Interviewer: What surface of the target does this binder cover?

Designer: The target is a helix-turn-helix protein from Solirubrobacter. The binder, a nanobody, covers one face of a helix and the loops beside it, where aromatic and small side chains lie among charged ones. All structures and effects on binding here are computed estimates, with no measurements behind them.

Interviewer: The target sequence is: MRSRTTDHFTRRRNVLLAQHHRDQGWSIAQIAHLLNRAPATIRGYLHDPTGTKAKARKAGYAGICHKCGAPTSGADGKGRAAQHCQRCKPQSRPRWTRETVRGAHRFWRERFGFPASSVDWSGTHARRRGGDALSRYQSARWPSQSVIRRLYGTPAAAVADAFPPEHDEHARS

The starting nanobody is: EVQLVESGGGVVQPGGSLRLSCVASRIISRLGFTAWYRQTPGNQRDWLATIGIFGITVYADSVKGRFTVSRDNAKNTVYLQMNSLRPEDTALYYCRDGSTGYWGQGTLVTVSS

Folding the sequences together gives this model.
Amino acid sequence: MRSRTTDHFTRRRNVLLAQHHRDQGWSIAQIAHLLNRAPATIRGYLHDPTGTKAKARKAGYAGICHKCGAPTSGADGKGRAAQHCQRCKPQSRPRWTRETVRGAHRFWRERFGFPASSVDWSGTHARRRGGDALSRYQSARWPSQSVIRRLYGTPAAAVADAFPPEHDEHARS
Amino acid sequence: EVQLVESGGGVVQPGGSLRLSCVASRIISRLGFTAWYRQTPGNQRDWLATIGIFGITVYADSVKGRFTVSRDNAKNTVYLQMNSLRPEDTALYYCRDGSTGYWGQGTLVTVSS
Repeated sequence: MRSRTTDHFTRRRNVLLAQHHRDQGWSIAQIAHLLNRAPATIRGYLHDPTGTKAKARKAGYAGICHKCGAPTSGADGKGRAAQHCQRCKPQSRPRWTRETVRGAHRFWRERFGFPASSVDWSGTHARRRGGDALSRYQSARWPSQSVIRRLYGTPAAAVADAFPPEHDEHARS
Repeated sequence: EVQLVESGGGVVQPGGSLRLSCVASRIISRLGFTAWYRQTPGNQRDWLATIGIFGITVYADSVKGRFTVSRDNAKNTVYLQMNSLRPEDTALYYCRDGSTGYWGQGTLVTVSS
């Protein structure tokens, strides 16, 4: 990814776009999504707009990709050169976000005709109930209660996000 | 404006295969539950298949066994592999993101001798 994937012209354009959207009130995460960059990269654009600090840091971590032989740059998080180029990095596991949980709730209601409850997304309760409840639980990999607690605090908050009381986004159409 | 881009449509003979792609624009940070639909003129969009973020799939009976949905989370892309295509599979094919309800522009699949 290093020098070839983000030349100084492209980086300068992205710095200006990041600054613009930040001034317009966009979060770091929103800007990262817009520019197809990691949030840390967006913070670097805003904190180190010329890239001088990052360039000095990367120069200290030159390496070779163990899989394809391409040059690597940057650290592995343990003070060594990165062992894989961007293309060869292991793909991280999917993680639930509020957006994907909202989609899970909306997909469940569309398929089954009622909003999922906390017991619908519990393997223990689904197995005890059996029958249709178990079949619905097994129809996909649904967010666990710990995921819901981490992202929303309560199951009710997740339901409220997916189905606003007076203006259900999906029901209005 | 356009939030999802379908591609891979084309003209194919009966019995042939096509692979469609659904790529999210940068505005959609990550495709969640994603569904494929198709539409013929004058008709409603028919649901074909849905895929969750961990790759679990559900199919309509009309395409089960012939169509396969997969995803590549690193590319923020969902695919529809269509095999054993029939003339009645001729339609505009759409993908839809479940979290926002966004639709793609559609990609035309024509199955004809």

Numbering runs sequentially along each chain, without an antibody scheme. In CDR1, the binder's Phe33 rests against the target's Trp96, Gly103, Ala104, Phe107, Ala140 and Trp142. How would binding shift with Phe33→Trp?

Designer: It is predicted to weaken. The variant has no dependable pose, so its contacts cannot say why. Perhaps the larger ring fits poorly with the binder seated as it is. The starting design remains the parent sequence, the best so far, on which each step builds.

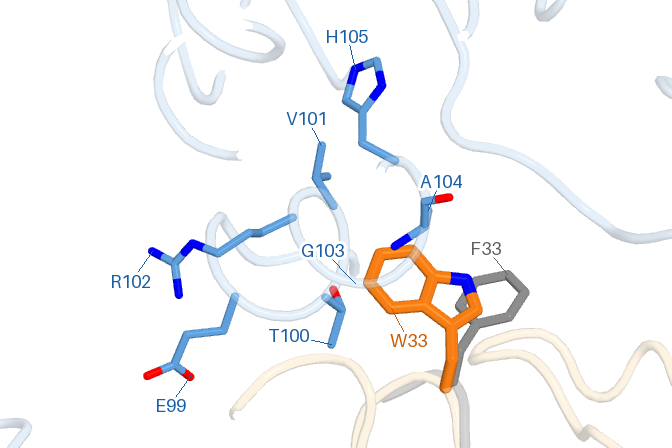
Phe33→Trp laid onto the earlier pose, with the old side chain gray, the new one orange and target residues, including Thr100, Gly103 and Ala104, blue. These views use one predicted model apiece and draw its polar contacts as dashes; a bond that most other predictions lack is treated as absent in the text.

Interviewer: Does Phe33→Ile, replacing the same ring among the same neighbours, make the binder stickier?

Designer: No, the prediction is less sticky, with no clear placement on the target. Isoleucine is hydrophobic too, but its short, branched shape probably covers less of this patch than a flat ring does. Phe33 stays.

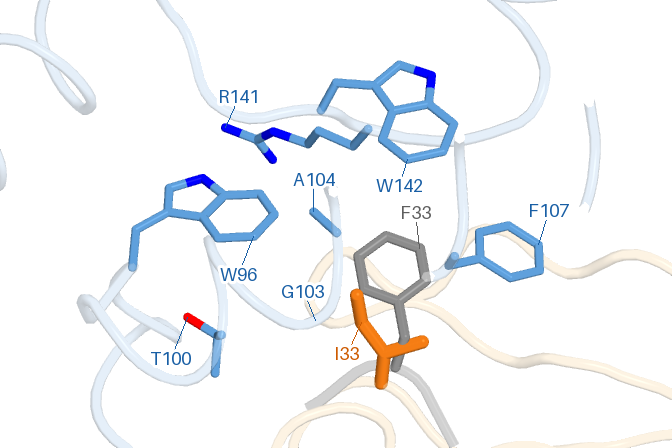
Phe33→Ile laid onto the earlier pose, with target Trp96, Phe107 and Trp142.

Interviewer: In CDR2, the binder's Ile53 touches the target's Trp96 and Thr100. Is Ile53→Phe better, worse or the same as the parent sequence?

Designer: Worse, as modelled, and how it would dock is uncertain. A rigid ring may be too bulky for the space that isoleucine fills, so the edit is dropped.

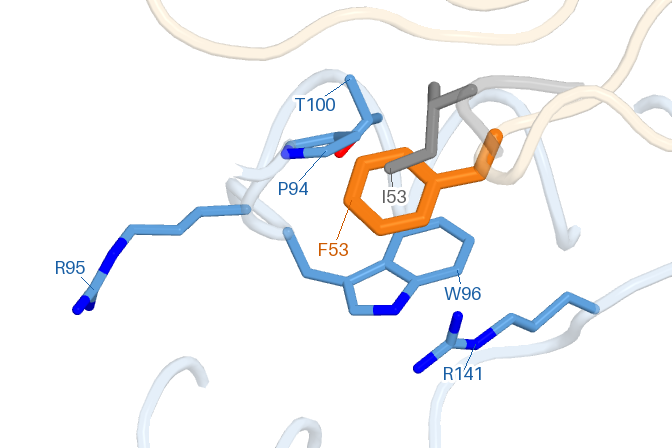
Ile53→Phe laid onto the earlier pose, with target Pro94, Trp96 and Thr100.

Interviewer: The binder's Arg26 has no lasting target contact, while its Arg96, in CDR3, forms a salt bridge with the target's Glu110. Assume Arg26→Leu + Arg96→His is introduced. Is binding predicted to drop?

Designer: Yes, it is predicted to drop, and no reliable pose emerges. Histidine is shorter and mostly uncharged, so losing the salt bridge is a plausible cause, though the two edits cannot be separated. Both arginines stay.

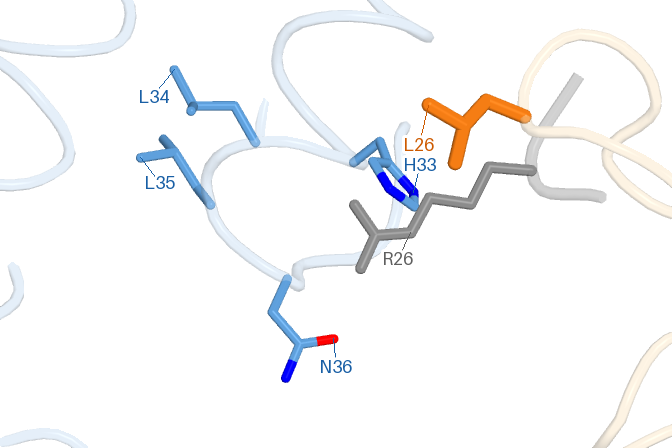
Arg26→Leu, with target His33, Leu34, Leu35 and Asn36.

Interviewer: The binder's Ser29, in CDR1, only grazes the target's Glu99. What's Ser29→Lys likely to do to binding?

Designer: Likely nothing, as predicted binding is about level. Lysine could in principle pair with glutamate, but it finds no consistent partner and may simply face the solvent. The parent sequence is unchanged.

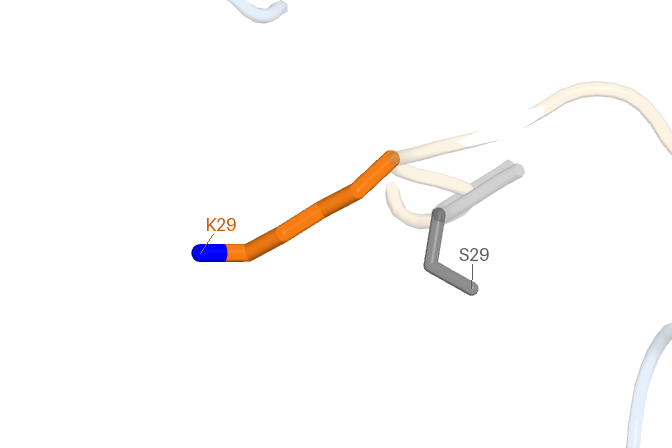
Ser29→Lys, with the old binder laid onto the new pose and no target residue close enough to draw.

Interviewer: The binder's Ile56, in CDR2, lies against the target's Ala140 and Arg141, and its Gly98, in CDR3, just brushes the target's Gly103 and Arg106. How would binding shift with Ile56→Val + Gly98→Leu?

Designer: It is predicted to strengthen greatly, and this becomes the parent sequence. Val56 keeps only the Ala140 contact. Leu98 packs against the target's Gly103 and Phe107, and its backbone hydrogen-bonds to Arg106. The pose shifts too, bringing the binder's framework into closer contact: Tyr37 meets target Glu110, while Trp47 and Val58 meet target Phe107. The binder's Phe33 loses touch with target Ala140 and Trp142.

Leucine plausibly fills the space over Gly103, which has no side chain, but the smaller valine may also help the binder settle. The credit belongs to the pair.

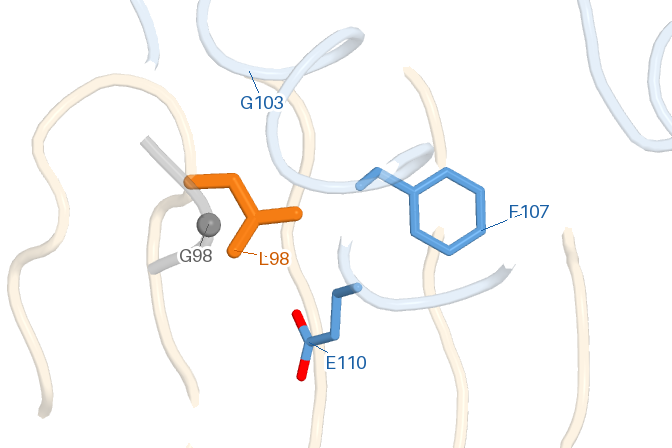
Gly98→Leu, with target Gly103, Phe107 and Glu110.

Interviewer: The binder's Val56 now touches just the target's Ala140. Does Val56→Trp make it stickier?

Designer: No, far less sticky in the prediction, and without a trustworthy pose. My inference is that there is too little room beside that target loop for a double ring. Valine is kept.

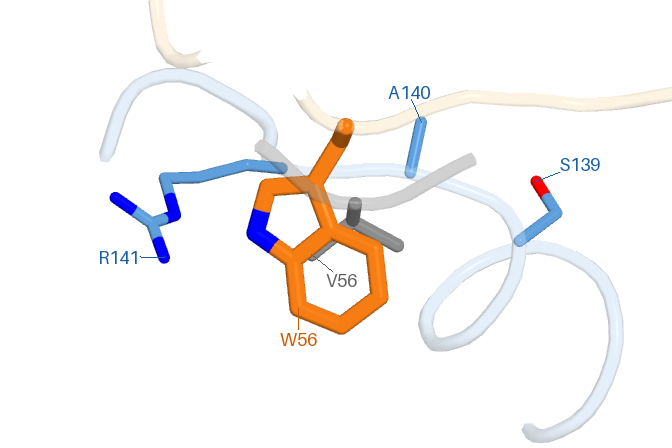
Val56→Trp, with target Ser139, Ala140 and Arg141.

Interviewer: The binder's Ser99, in CDR3, touches the target's Glu99 and hydrogen-bonds to that residue's backbone. Its own backbone bonds to the target's Arg102 and Arg106. Is Ser99→Leu better, worse or the same?

Designer: Far worse, as computed, so serine stays. The variant cannot be placed with confidence. The binder's backbone runs close to the helix here, and a bulky side chain could push it out of hydrogen-bonding range.

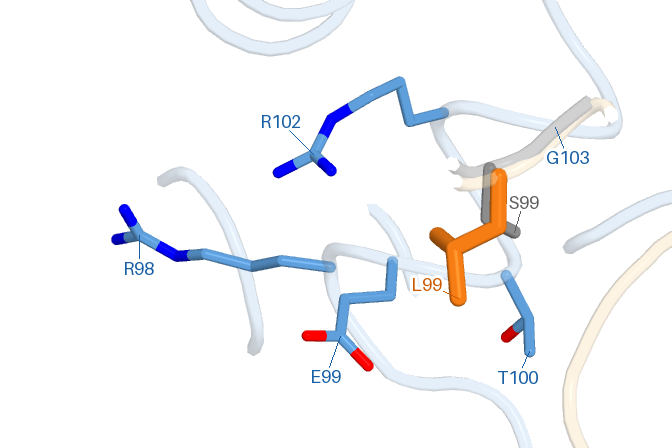
Ser99→Leu laid onto the earlier pose, with target Glu99, Arg102 and Gly103.

Interviewer: Assume Ser99→Ile replaces that same hydrogen-bonding serine. Is binding predicted to drop?

Designer: Yes, it is predicted to drop steeply, and the edit is set aside. Again there is no settled pose. Isoleucine branches right beside the backbone and may crowd the helix much as leucine would.

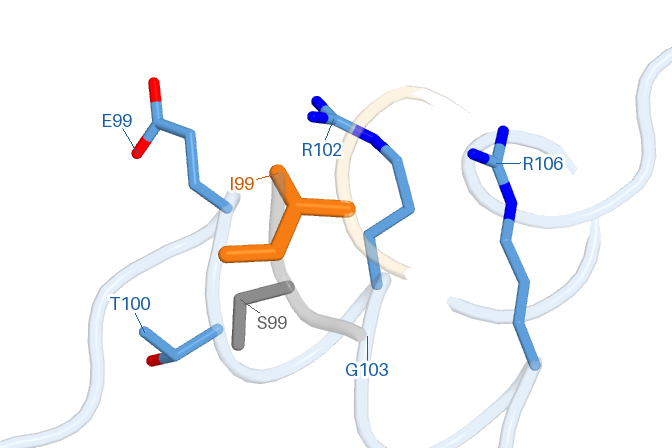
Ser99→Ile, with target Glu99, Arg102 and Arg106.

Interviewer: At that serine again, what's Ser99→Gly likely to do to binding?

Designer: Likely enhance it, according to the prediction, and Gly99 joins the parent sequence. Its backbone keeps the bonds to the target's Arg102 and Arg106. The contacts with target Glu99 go, as does the one between binder Trp47 and target Phe107.

The serine hydroxyl therefore looks dispensable. All three replacements fit the idea that this position needs to be small, and glycine's flexibility may also let the backbone meet the arginines with less strain.

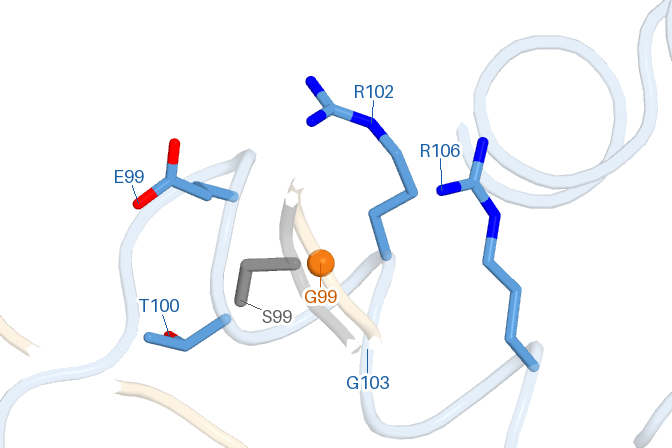
Ser99→Gly, with target Glu99, Arg102 and Arg106.

Interviewer: The binder's Gly32 lightly touches the target's Thr100, and its Phe33 now contacts the target's Trp96, Gly103, Ala104, Phe107 and Trp142. How would binding shift with Gly32→Trp + Phe33→Leu?

Designer: It is expected to weaken greatly, with no credible pose to inspect. Tryptophan might crowd or distort CDR1, and leucine gives up an aromatic face. Either or both could be responsible, and neither is kept.

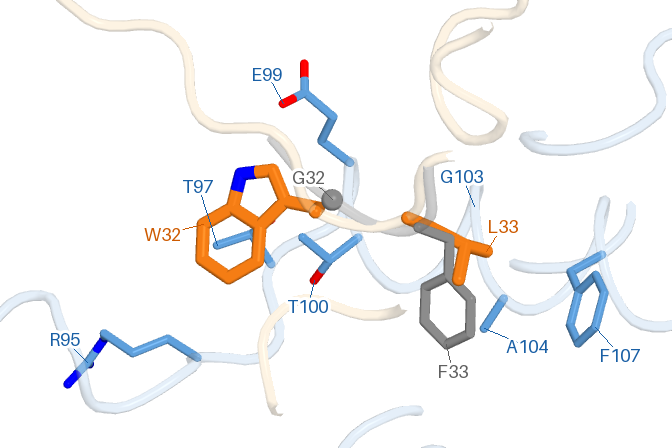
Gly32→Trp + Phe33→Leu laid onto the earlier pose, with target Thr100, Gly103 and Phe107.

Interviewer: With the binder's Phe33 still in that patch, does Phe33→Tyr make it stickier?

Designer: No, it is modelled as far less sticky, and its placement is unresolved. Tyrosine adds only a hydroxyl, which may end up buried without a hydrogen-bond partner. The parent sequence stands.

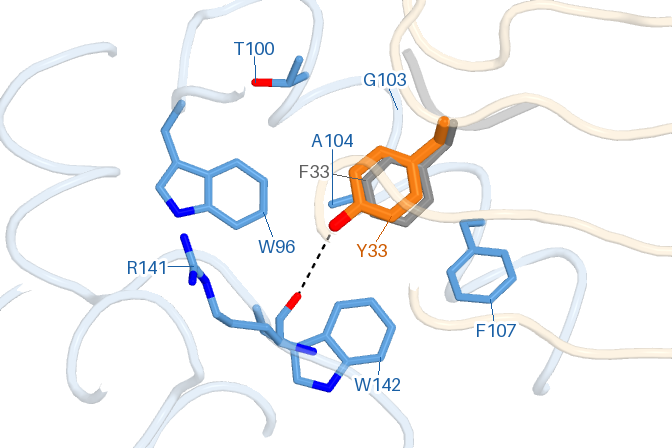
Phe33→Tyr, with target Trp96, Ala104, Phe107 and Trp142.

Interviewer: Starting from those same contacts, is Phe33→Trp better, worse or the same as the current parent sequence?

Designer: Better, by prediction, and it is carried forward. Trp33 keeps the phenylalanine's contacts, adds the target's Thr100 and Ala140, and hydrogen-bonds to the backbone of that threonine. Binder Trp47 also regains target Phe107. The indole offers a broad face and an NH donor, which seem to suit a hydrophobic patch with a backbone carbonyl within reach.

This very edit lowers predicted binding in the starting design. The intervening edits and shifted pose presumably make room for it, so an edit's value can depend on the rest of the sequence.

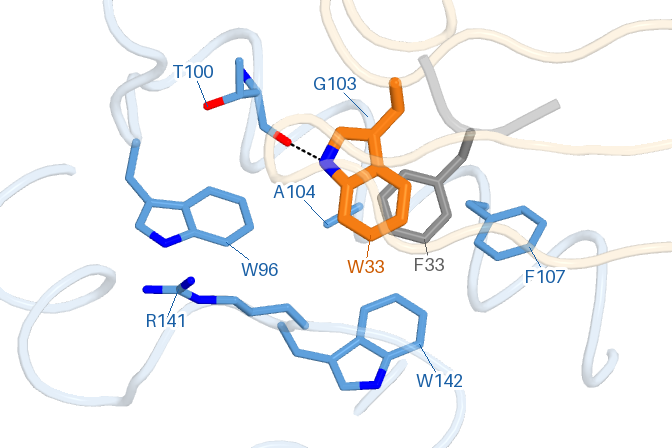
Phe33→Trp, with target Trp96, Thr100, Phe107 and Trp142.

Interviewer: Assume Trp33→Ile replaces that ring, with its packing and its bond to the target's Thr100. Is binding predicted to drop?

Designer: Yes, the predicted drop is large, and no pose is convincing. Isoleucine's side chain cannot donate the hydrogen bond and probably leaves much of the patch uncovered. It fares poorly in both backgrounds, and Trp33 stays.

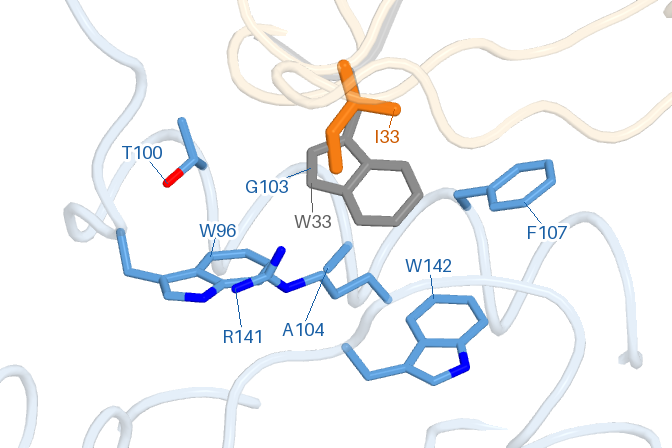
Trp33→Ile laid onto the earlier pose, with target Trp96, Thr100, Phe107 and Trp142.

Interviewer: In CDR1, the binder's Ile27 makes no persistent target contact, while its Arg30 hydrogen-bonds to the backbone of the target's Ser92. What's Ile27→Asp + Arg30→Gly likely to do?

Designer: Likely diminish binding a great deal, the prediction says, so the pair is dropped. Neither new residue holds on to the target. The pose shifts, separating binder Trp33 from target Ala140 and binder Ile53 from target Pro94. Arg30 may anchor the edge of the interface, or Ile27 may support the loop's shape, but this step cannot tell those apart.

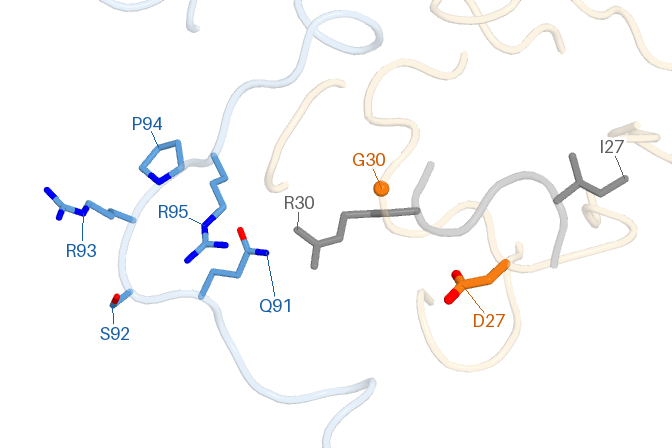
Ile27→Asp + Arg30→Gly, with target Gln91, Ser92 and Pro94.

Interviewer: The binder's Trp33 spans the target patch around Trp96, Thr100 and Trp142, and its Leu98 covers the target's Gly103 and Phe107 while bonding to Arg106. How would binding shift with Trp33→Phe + Leu98→Gly?

Designer: It is predicted to weaken sharply, so neither edit is kept. Phe33 still touches the target's Trp96, Gly103, Ala104 and Phe107, but loses Thr100, Ala140 and Trp142. Gly98 retains only the backbone bond to target Arg106, and binder Tyr37 no longer packs against target Glu110. Lost packing at both positions, along with the indole's hydrogen bond, probably explains the decline, though each edit's share is unknown.

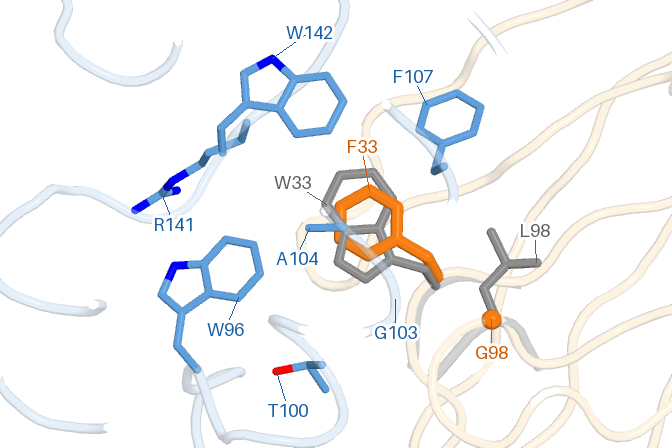
Trp33→Phe + Leu98→Gly, with target Trp96, Thr100, Gly103 and Phe107.

Interviewer: Which design comes out best overall?

Designer: The one carrying Phe33→Trp + Ile56→Val + Gly98→Leu + Ser99→Gly. It is predicted to bind far better than the start, with a confidently modelled interface.

Its sequence is: EVQLVESGGGVVQPGGSLRLSCVASRIISRLGWTAWYRQTPGNQRDWLATIGIFGVTVYADSVKGRFTVSRDNAKNTVYLQMNSLRPEDTALYYCRDLGTGYWGQGTLVTVSS

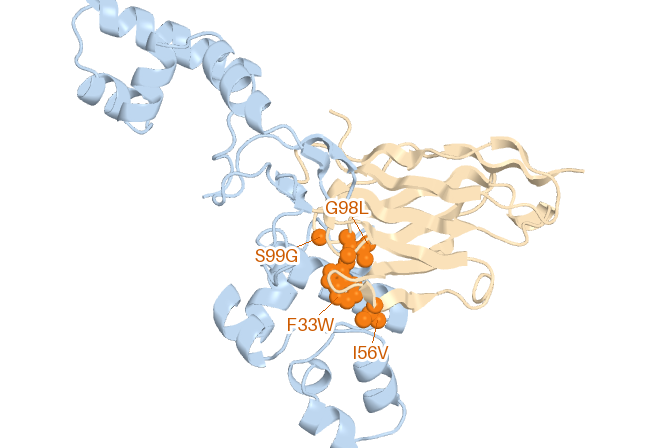
The whole final complex, with the target pale blue, the binder pale orange and the side chains that differ from the start as orange spheres.

Interviewer: What does this target want from a binder?

Designer: The predictions favor close hydrophobic cover over the target's Trp96, Gly103, Ala104 and Phe107. On the binder, that means tryptophan at 33, provided it has the setting supplied by valine at 56, leucine at 98 and glycine at 99. The binder's Ile53 and Phe54 cover target Pro94 and Trp96, while its Trp47, Thr50 and Val58 gather around target Phe107.

Polar contacts border this core. The CDR3 backbone bonds to the target's Arg102 and Arg106, binder Tyr37 to target Glu110, and binder Arg30 to the backbone of target Ser92.

On the binder, the predictions disfavor large rings at 53 and 56, bulky aliphatic side chains at 99, and isoleucine or tyrosine at 33. They also suggest caution in removing Arg30 or Arg96, although that evidence comes only from paired edits.